Reshaping a minibinder against Mini-ribonuclease 3

An arginine on a helix of Mini-ribonuclease 3, from an unclassified Erysipelothrix, offered two kinds of surface: a charged tip and a long hydrocarbon stem. It lay in a site of helices and loops, faced by a 63-residue minibinder with two contacting helices.

Target sequence: MSEYNGSVLAYIGDAVLSLQVREHLVRKNISNPKSLLRASIEYVSAKSQANFISYLLENDVLDESEINIYKRGRNYKSSSIAKNADVVSYRMATGLEALWGYLYLENKSERLDVLWKSYIEFVE

Starting binder: NKAEIARLKKELLRVAGEYQDEEQRHAKYVEENGGEPLPGFDRRIDRLEREAKKLQRQIAALQ

Modelled complex:
Amino acid sequence: MSEYNGSVLAYIGDAVLSLQVREHLVRKNISNPKSLLRASIEYVSAKSQANFISYLLENDVLDESEINIYKRGRNYKSSSIAKNADVVSYRMATGLEALWGYLYLENKSERLDVLWKSYIEFVE
Amino acid sequence: NKAEIARLKKELLRVAGEYQDEEQRHAKYVEENGGEPLPGFDRRIDRLEREAKKLQRQIAALQ
């Protein structure tokens, strides 16, 4: 059970997901910095993350506690953001990151790996 | 398809605005009511989330 708020979970989840992405791309023998950046955008952009969490929700991949953690990250509001069409994707991406942070901090490494591999298949 | 894409993007902007307005109402309610969540907030955000994703898919399908 997690005592952390959604912002804290997303803070750590961002780092965890970024490490998974970097390791994956390096192991695919992508070493040119421009190519690494280009490939990484397919994983770390708010658009891509929002599309993936939408897929997980729509296909009933997540259990109730995982959905509640996603919502904790999605619903945590910082004090200001300019109105724009991308706000929903940014909030959904934060929710996905909160889920990653939760799974990491709770030592749910097998579940985290399953969802990470699903994300690889979703992107590629 | 240009006119339909423009119409959908305008609707997406309206939905995003409603989403942010709902967030602001929630934050104010929580502050004024001892941390209690705004009644119905989660349900309304879920609906707006689905609506935004539907619009984004419609736009993508026309591009």
């Amino acid at each position: 059970m997690s005592e952390y708020n959604g912002s804290v979970l997303a803070y750590i989840g961002d780092a965890v997901l970024s490490l998974q992405v970097r390791e994956h791309l390096v192991r695919k023998n992508i070493s040119n910095p421009k190519s690494l950046l280009r490939a990484s955008i397919e994983y770390v952009s708010a658009k891509s993350q929002a599309n993936f969490i939408s897929y997980l929700l729509e296909n009933d991949v997540l259990d109730e506690s995982e959905i509640n953690i996603y919502k904790r990250g999605r619903n945590y509001k910082s004090s200001s953001i300019a109105k724009n069409a991308d706000v929903v994707s940014y909030r959904m991406a934060t929710g996905l990151e909160a889920l990653w942070g939760y799974l990491y901090l709770e030592n749910k490494s097998e579940r985290l790996d399953v969802l990470w591999k699903s994300y690889i298949e979703f992107v590629e | 398809n240009k006119a339909e894409i423009a119409r959908l993007k305008k609707e997406l902007l309206r939905v995003a605005g409603e989403y942010q307005d709902e967030e602001q109402r929630h934050a104010k309610y929580v502050e004024e009511n001892g941390g209690e969540p705004l009644p119905g907030f989660d349900r309304r955000i879920d609906r707006l989330e689905r609506e935004a994703k539907k619009l984004q898919r419609q736009i993508a399908a026309l591009q």

All structures and binding outcomes here were predicted by computer, not measured. Each variant was made from the running best, initially the starting binder, and compared with it.

Variant 1. Carrying Tyr19Met+Gln56Glu, the binder was greatly impaired in predicted binding. Tyr19, on its first helix, had rested against target Val88 and Arg91, while Gln56, on the second, had hydrogen-bonded to target Ser89. The changes removed a ring and added a charge, but no reliable complex emerged, and neither could be blamed alone.

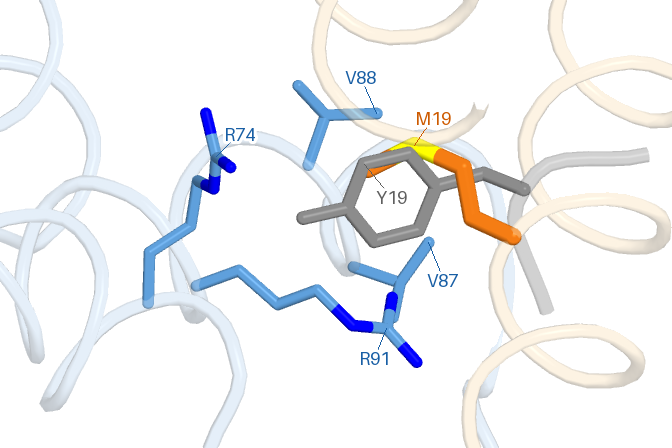
Tyr19Met near target Val88 and Arg91, with the old side chain gray, the new one orange and target residues blue. Only one of the repeated predictions is pictured each time, with dashes for its possible hydrogen bonds; the text goes by what most predictions agree on, which may be fewer bonds.

Variant 2. Tyr19Gln, when placed in the running best, shifted predicted binding very unfavorably. The model could no longer place the binder with confidence. A flexible, polar amide was probably a poor substitute for a flat ring against target Val88 and the stem of Arg91.

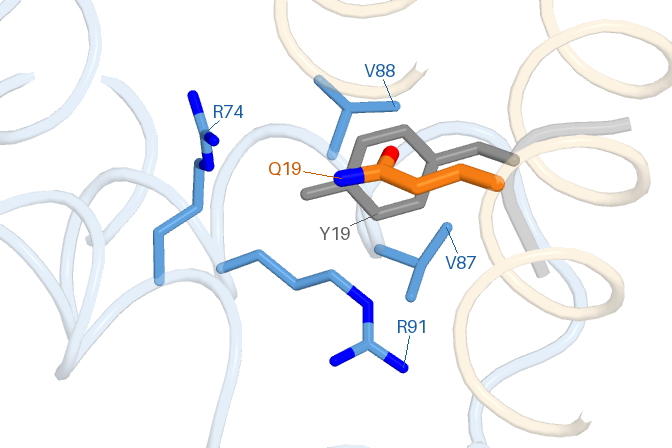
Tyr19Gln beside target Arg74, Val88 and Arg91.

Variant 3. With Tyr19Phe+Gln20Glu, the complex was expected to form less readily. Binder Phe19 kept the ring's contacts with target Val88 and Arg91. Gln20 had hydrogen-bonded to the target loop backbone at Ile81, Ala82 and Asn84, whereas Glu20 touched only Val87, and binder Asp21 lost its salt bridge to target Lys83. Glutamate cannot donate hydrogen bonds as an amide does, which suggested a cause, although the changes were not separated.

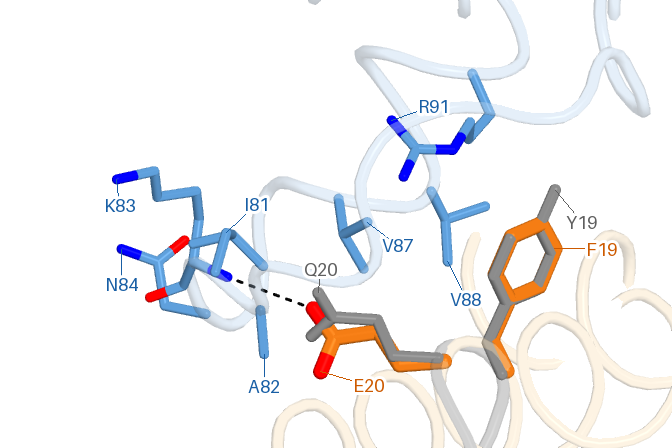
Tyr19Phe+Gln20Glu with target Ile81, Ala82, Lys83, Asn84, Val87, Val88 and Arg91.

Variant 4. Computed for Glu49Arg: much weaker binding to the target. Glu49, on the binder's second helix, had made a hydrogen bond to target Tyr70, a salt bridge to Arg74 and contact with Met92. The variant had no dependable binding geometry, plausibly because it set a longer, positive side chain against Arg74.

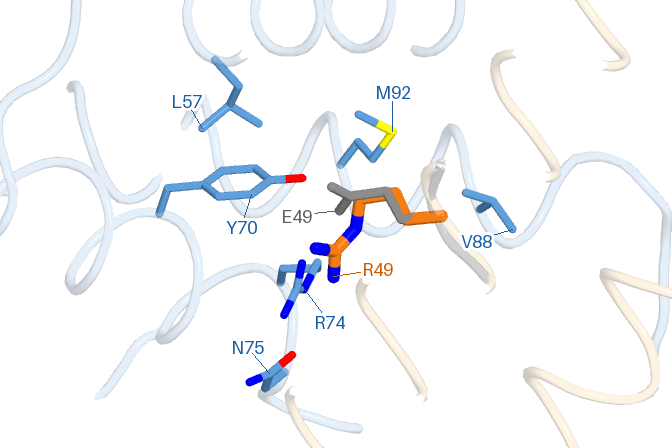
Glu49Arg, laid onto the earlier design's pose, near target Tyr70, Arg74 and Met92.

Variant 5. Carrying Ala52Phe, the modelled complex appeared far less stable than the running best. Binder Ala52 had fitted its methyl group against target Val88. With phenylalanine, the binder's placement became uncertain, suggesting that there was too little room for a ring.

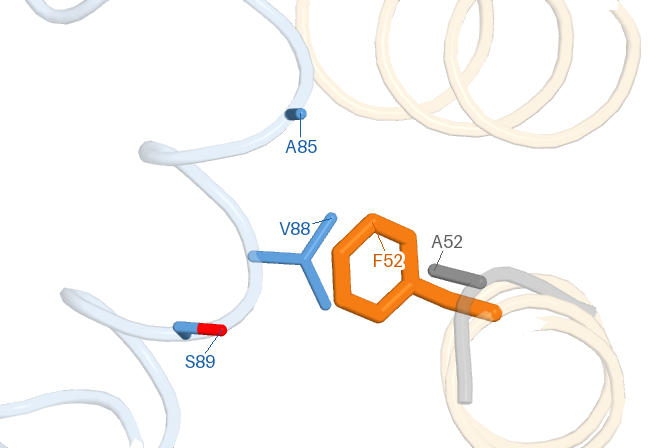
Ala52Phe beside target Ala85, Val88 and Ser89.

Variant 6. Predicted engagement of the target by the Glu49Leu+Arg57Met variant waned sharply, leaving no trustworthy arrangement. Leucine could not reproduce Glu49's polar bonds, nor could methionine replace Arg57's hydrogen bond to target Ser54 and salt bridge to Glu58. Either loss might have been responsible.

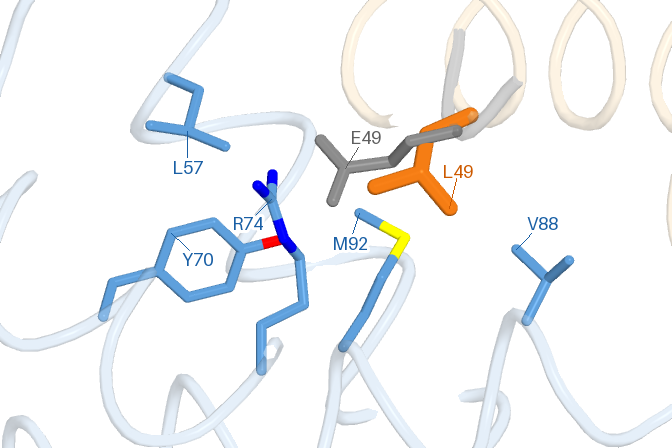
Glu49Leu near target Tyr70, Arg74 and Met92.

Variant 7. Carrying Glu23Asp+Glu49Asp, the binder was severely impaired in computed binding and could not be reliably positioned. Glu23, on the first helix, had lain along target Arg91 and formed a salt bridge with it. Both changes kept the charge but removed one carbon, so reach probably mattered at one position or both.

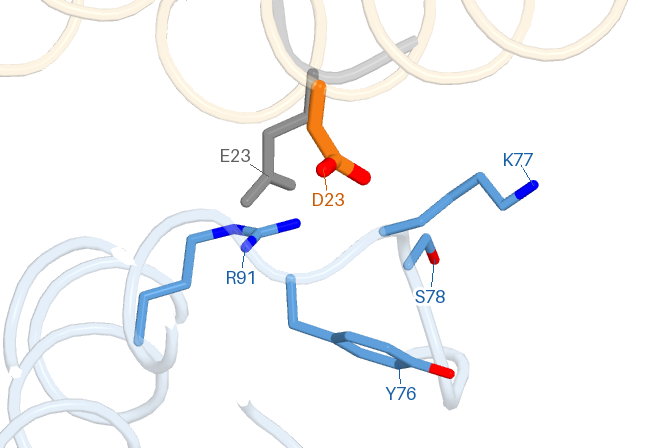
Glu23Asp near target Lys77, Ser78 and Arg91.

Variant 8. Ile45Val+Gln56Ser shifted predicted binding strongly for the worse. On the binder's second helix, Ile45 had leaned on target Arg74 and Gln56 had reached Ser89. The shorter replacements may have fallen short of these partners, but without a credible complex their effects could not be distinguished.

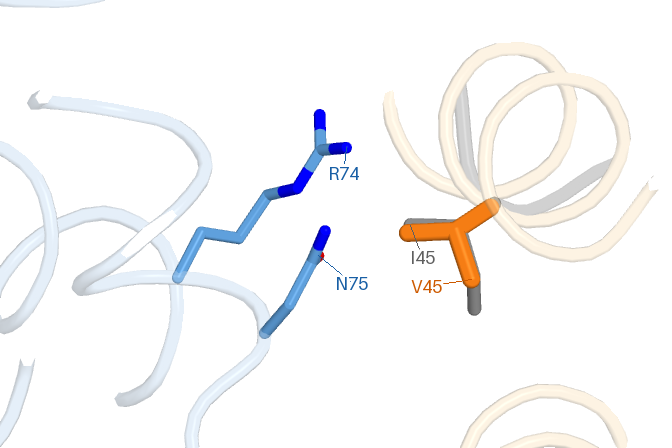
Ile45Val beside target Arg74 and Asn75.

Variant 9. With Glu23Ile, the complex was expected to form more readily. Isoleucine gave up the salt bridge but nestled against both target Arg91 and Asn75, suggesting that nonpolar bulk served better here than charge. Binder Tyr19 gained contact with target Arg74, Gln20 a hydrogen bond to Arg91, and Glu31 a salt bridge to Lys77. Binder Leu13 left target Ala85, Gln20 released the Asn84 backbone, and Asp42 lost its hydrogen bond to Asn75. Glu23Ile was carried forward.

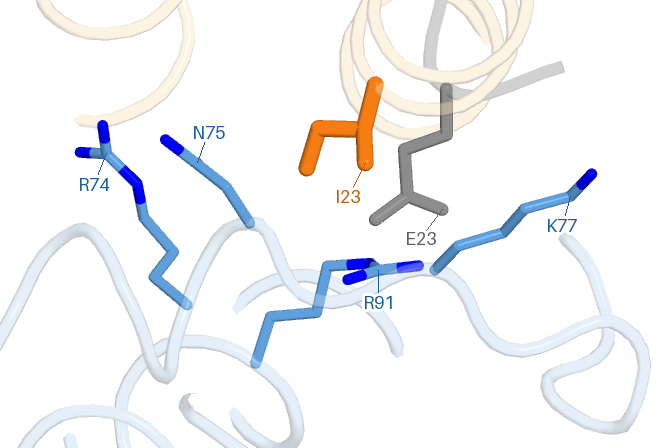
Glu23Ile among target Arg74, Asn75, Lys77 and Arg91.

Variant 10. Computed for Ala16Arg+Lys53Asn: far weaker binding. Binder Arg16 traded alanine's contact with target Ala85 for a salt bridge to Asp86. Asn53 still touched target Met92 but lacked lysine's hydrogen bond to Asn51 and contact with Ser54. Binder Leu12, Leu13 and Gln20 also lost contacts along the target loop, which the bulky arginine may have pushed away, though neither change was tested alone.

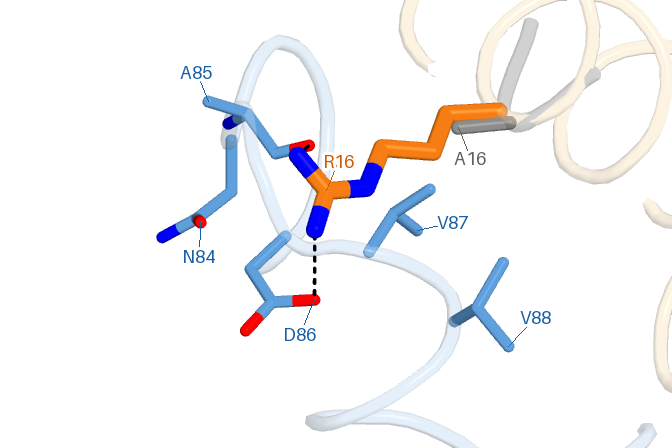
Ala16Arg near target Asn84, Ala85 and Asp86.

Variant 11. Carrying Ile23Val, the modelled complex appeared much less stable than the running best. Valine, one carbon smaller, retained target Arg91 but no longer reached Asn75. Binder Gln20 picked up target Ile81, while Lys53 lost Ser54. Position 23 apparently needed isoleucine's reach as well as its nonpolar character.

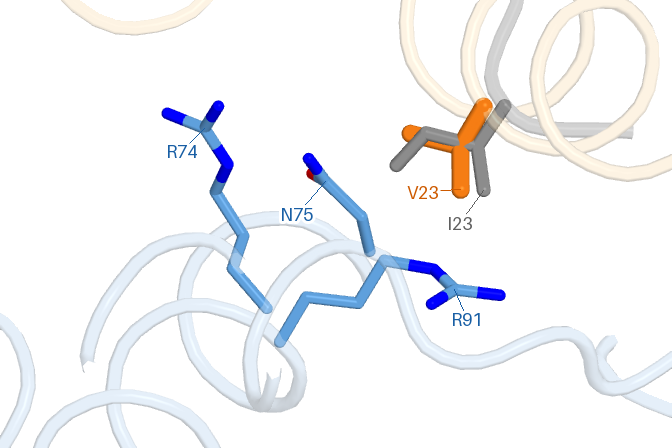
Ile23Val beside target Arg74, Asn75 and Arg91.

Variant 12. Predicted engagement by the Gln20Ile variant fell steeply. Isoleucine added target Ile81 to the existing Lys83 and Val87 contacts but could not hydrogen-bond to Arg91. Binder Ala16 also parted from target Ala85, Ile23 from Arg91, and Glu31 from Lys77. A polar tip at position 20 seemed to help hold this region together.

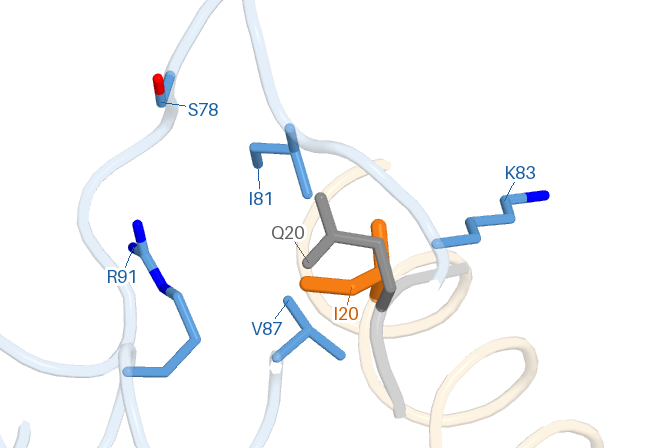
Gln20Ile among target Ile81, Lys83, Val87 and Arg91.

Variant 13. Carrying Leu12Asp+Asp21Thr, the binder was impaired in predicted binding. Leu12 had covered target Ala85, and Asp21 had paired with Lys83; neither replacement held a lasting contact. Binder Ala16, Tyr19 and Gln20 each lost a partner too. Removing a nonpolar contact and a charge pair together probably loosened the first helix.

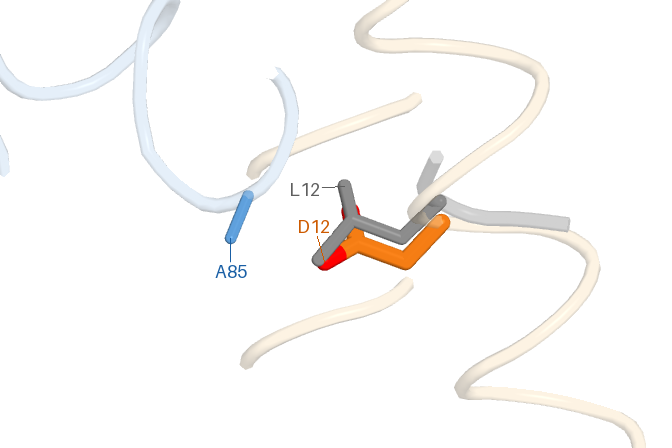
Leu12Asp beside target Ala85.

Variant 14. Tyr19Phe, when placed in the running best, favorably shifted predicted binding. Phenylalanine touched the same target residues as tyrosine, Arg74, Val88 and Arg91, so the contacts did not explain the gain. Burying a ring without a hydroxyl may simply have cost less. Tyr19Phe was kept alongside Glu23Ile.

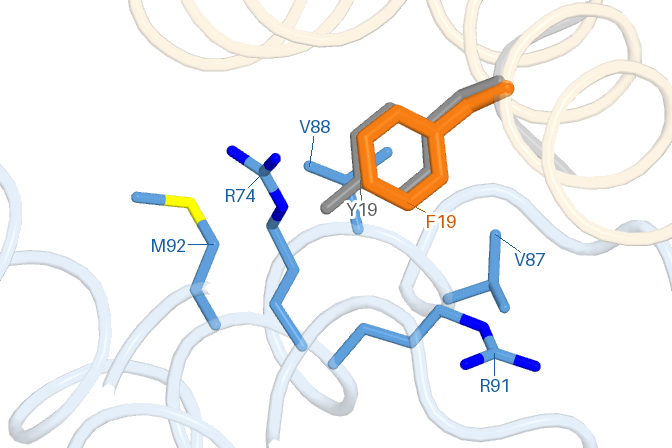
Tyr19Phe among target Arg74, Val88 and Arg91.

Variant 15. With Gln20Glu+Glu49Gln, the complex was expected to form more readily. Binder Glu20 replaced the hydrogen bond to target Arg91 with a salt bridge and touched Ile81, Lys83 and Val87. Gln49 exchanged the Arg74 salt bridge for a hydrogen bond, keeping its Tyr70 bond and Met92 contact, while binder Lys53 slipped off target Ser54. Unlike in variant 3, Glu23 was absent, perhaps freeing Arg91 to pair with Glu20. Neither change could take sole credit, and both were carried forward.

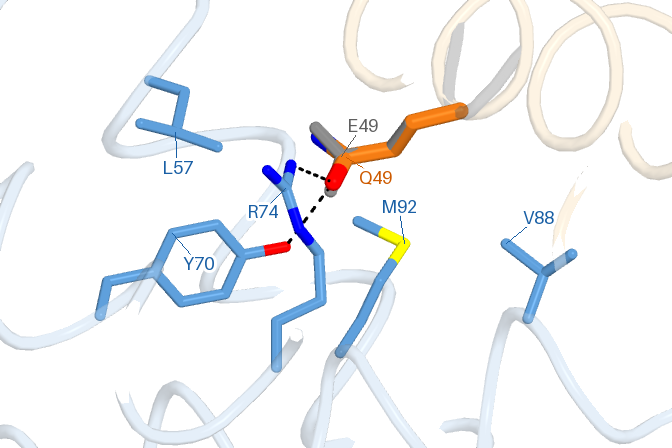
Glu49Gln near target Tyr70, Arg74 and Met92.

Variant 16. Computed for Ile23Glu: much weaker binding. The restored glutamate paired with target Arg91 but lost contact with Asn75, which instead hydrogen-bonded to binder Asp42. Binder Glu20 lost its own Arg91 salt bridge, and Phe19 left target Arg74. The two glutamates appeared to compete for one arginine.

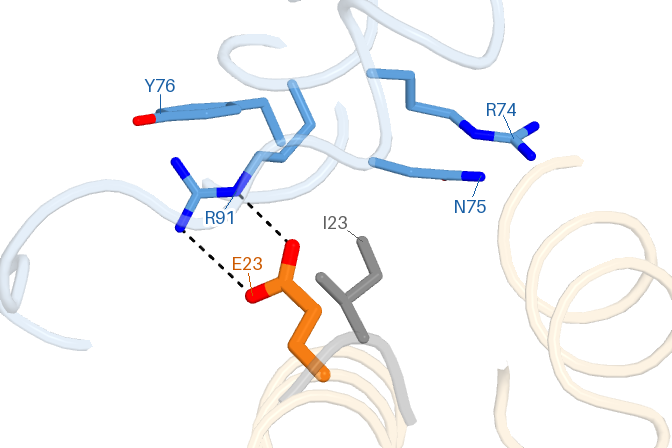
Ile23Glu beside target Arg74, Asn75 and Arg91.

Variant 17. Carrying Lys53Met, the modelled complex appeared about as stable as the running best. Methionine replaced lysine's hydrogen bond to target Asn51 with close contacts to Ala50 and Asn51, while still touching Met92. The extra packing may have offset the lost bond. The change was not kept.

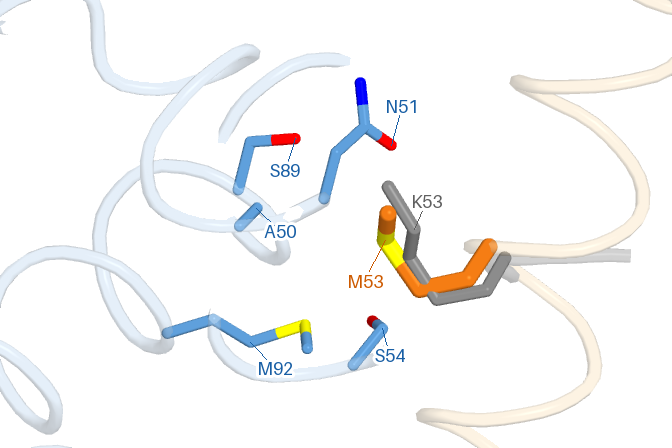
Lys53Met near target Ala50, Asn51 and Met92.

The best design overall was variant 15, which differed from the start by Tyr19Phe+Gln20Glu+Glu23Ile+Glu49Gln. It was predicted to bind far better than the starting binder, with a confidently modelled interface.

Final binder: NKAEIARLKKELLRVAGEFEDEIQRHAKYVEENGGEPLPGFDRRIDRLQREAKKLQRQIAALQ

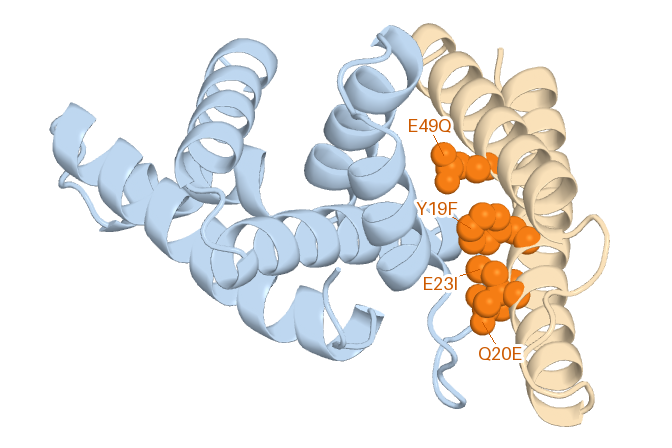
The whole final complex, with the target pale blue, the binder pale orange and the side chains that differ from the start as orange spheres.

For this target, the predictions favored surrounding Arg91 with three binder residues: an aromatic ring at 19, preferably phenylalanine, isoleucine at 23, and a polar side chain at 20. Glutamate suited position 20 when accompanied by Ile23 and Gln49. On the second helix, they favored a small residue at 52 against target Val88, and glutamine or glutamate at 49 to reach target Tyr70 and Arg74. Position 53 accepted either lysine or methionine beside target Met92.

Evidence from paired changes, which was less certain, supported keeping binder Leu12 and Ala16 against target Ala85, Asp21 with Lys83, Ile45 against Arg74, Gln56 with Ser89, and Arg57 with Glu58. The predictions argued against losing the ring at 19, a nonpolar residue at 20, valine or a competing acid at 23, arginine at 49, and a bulky ring at 52.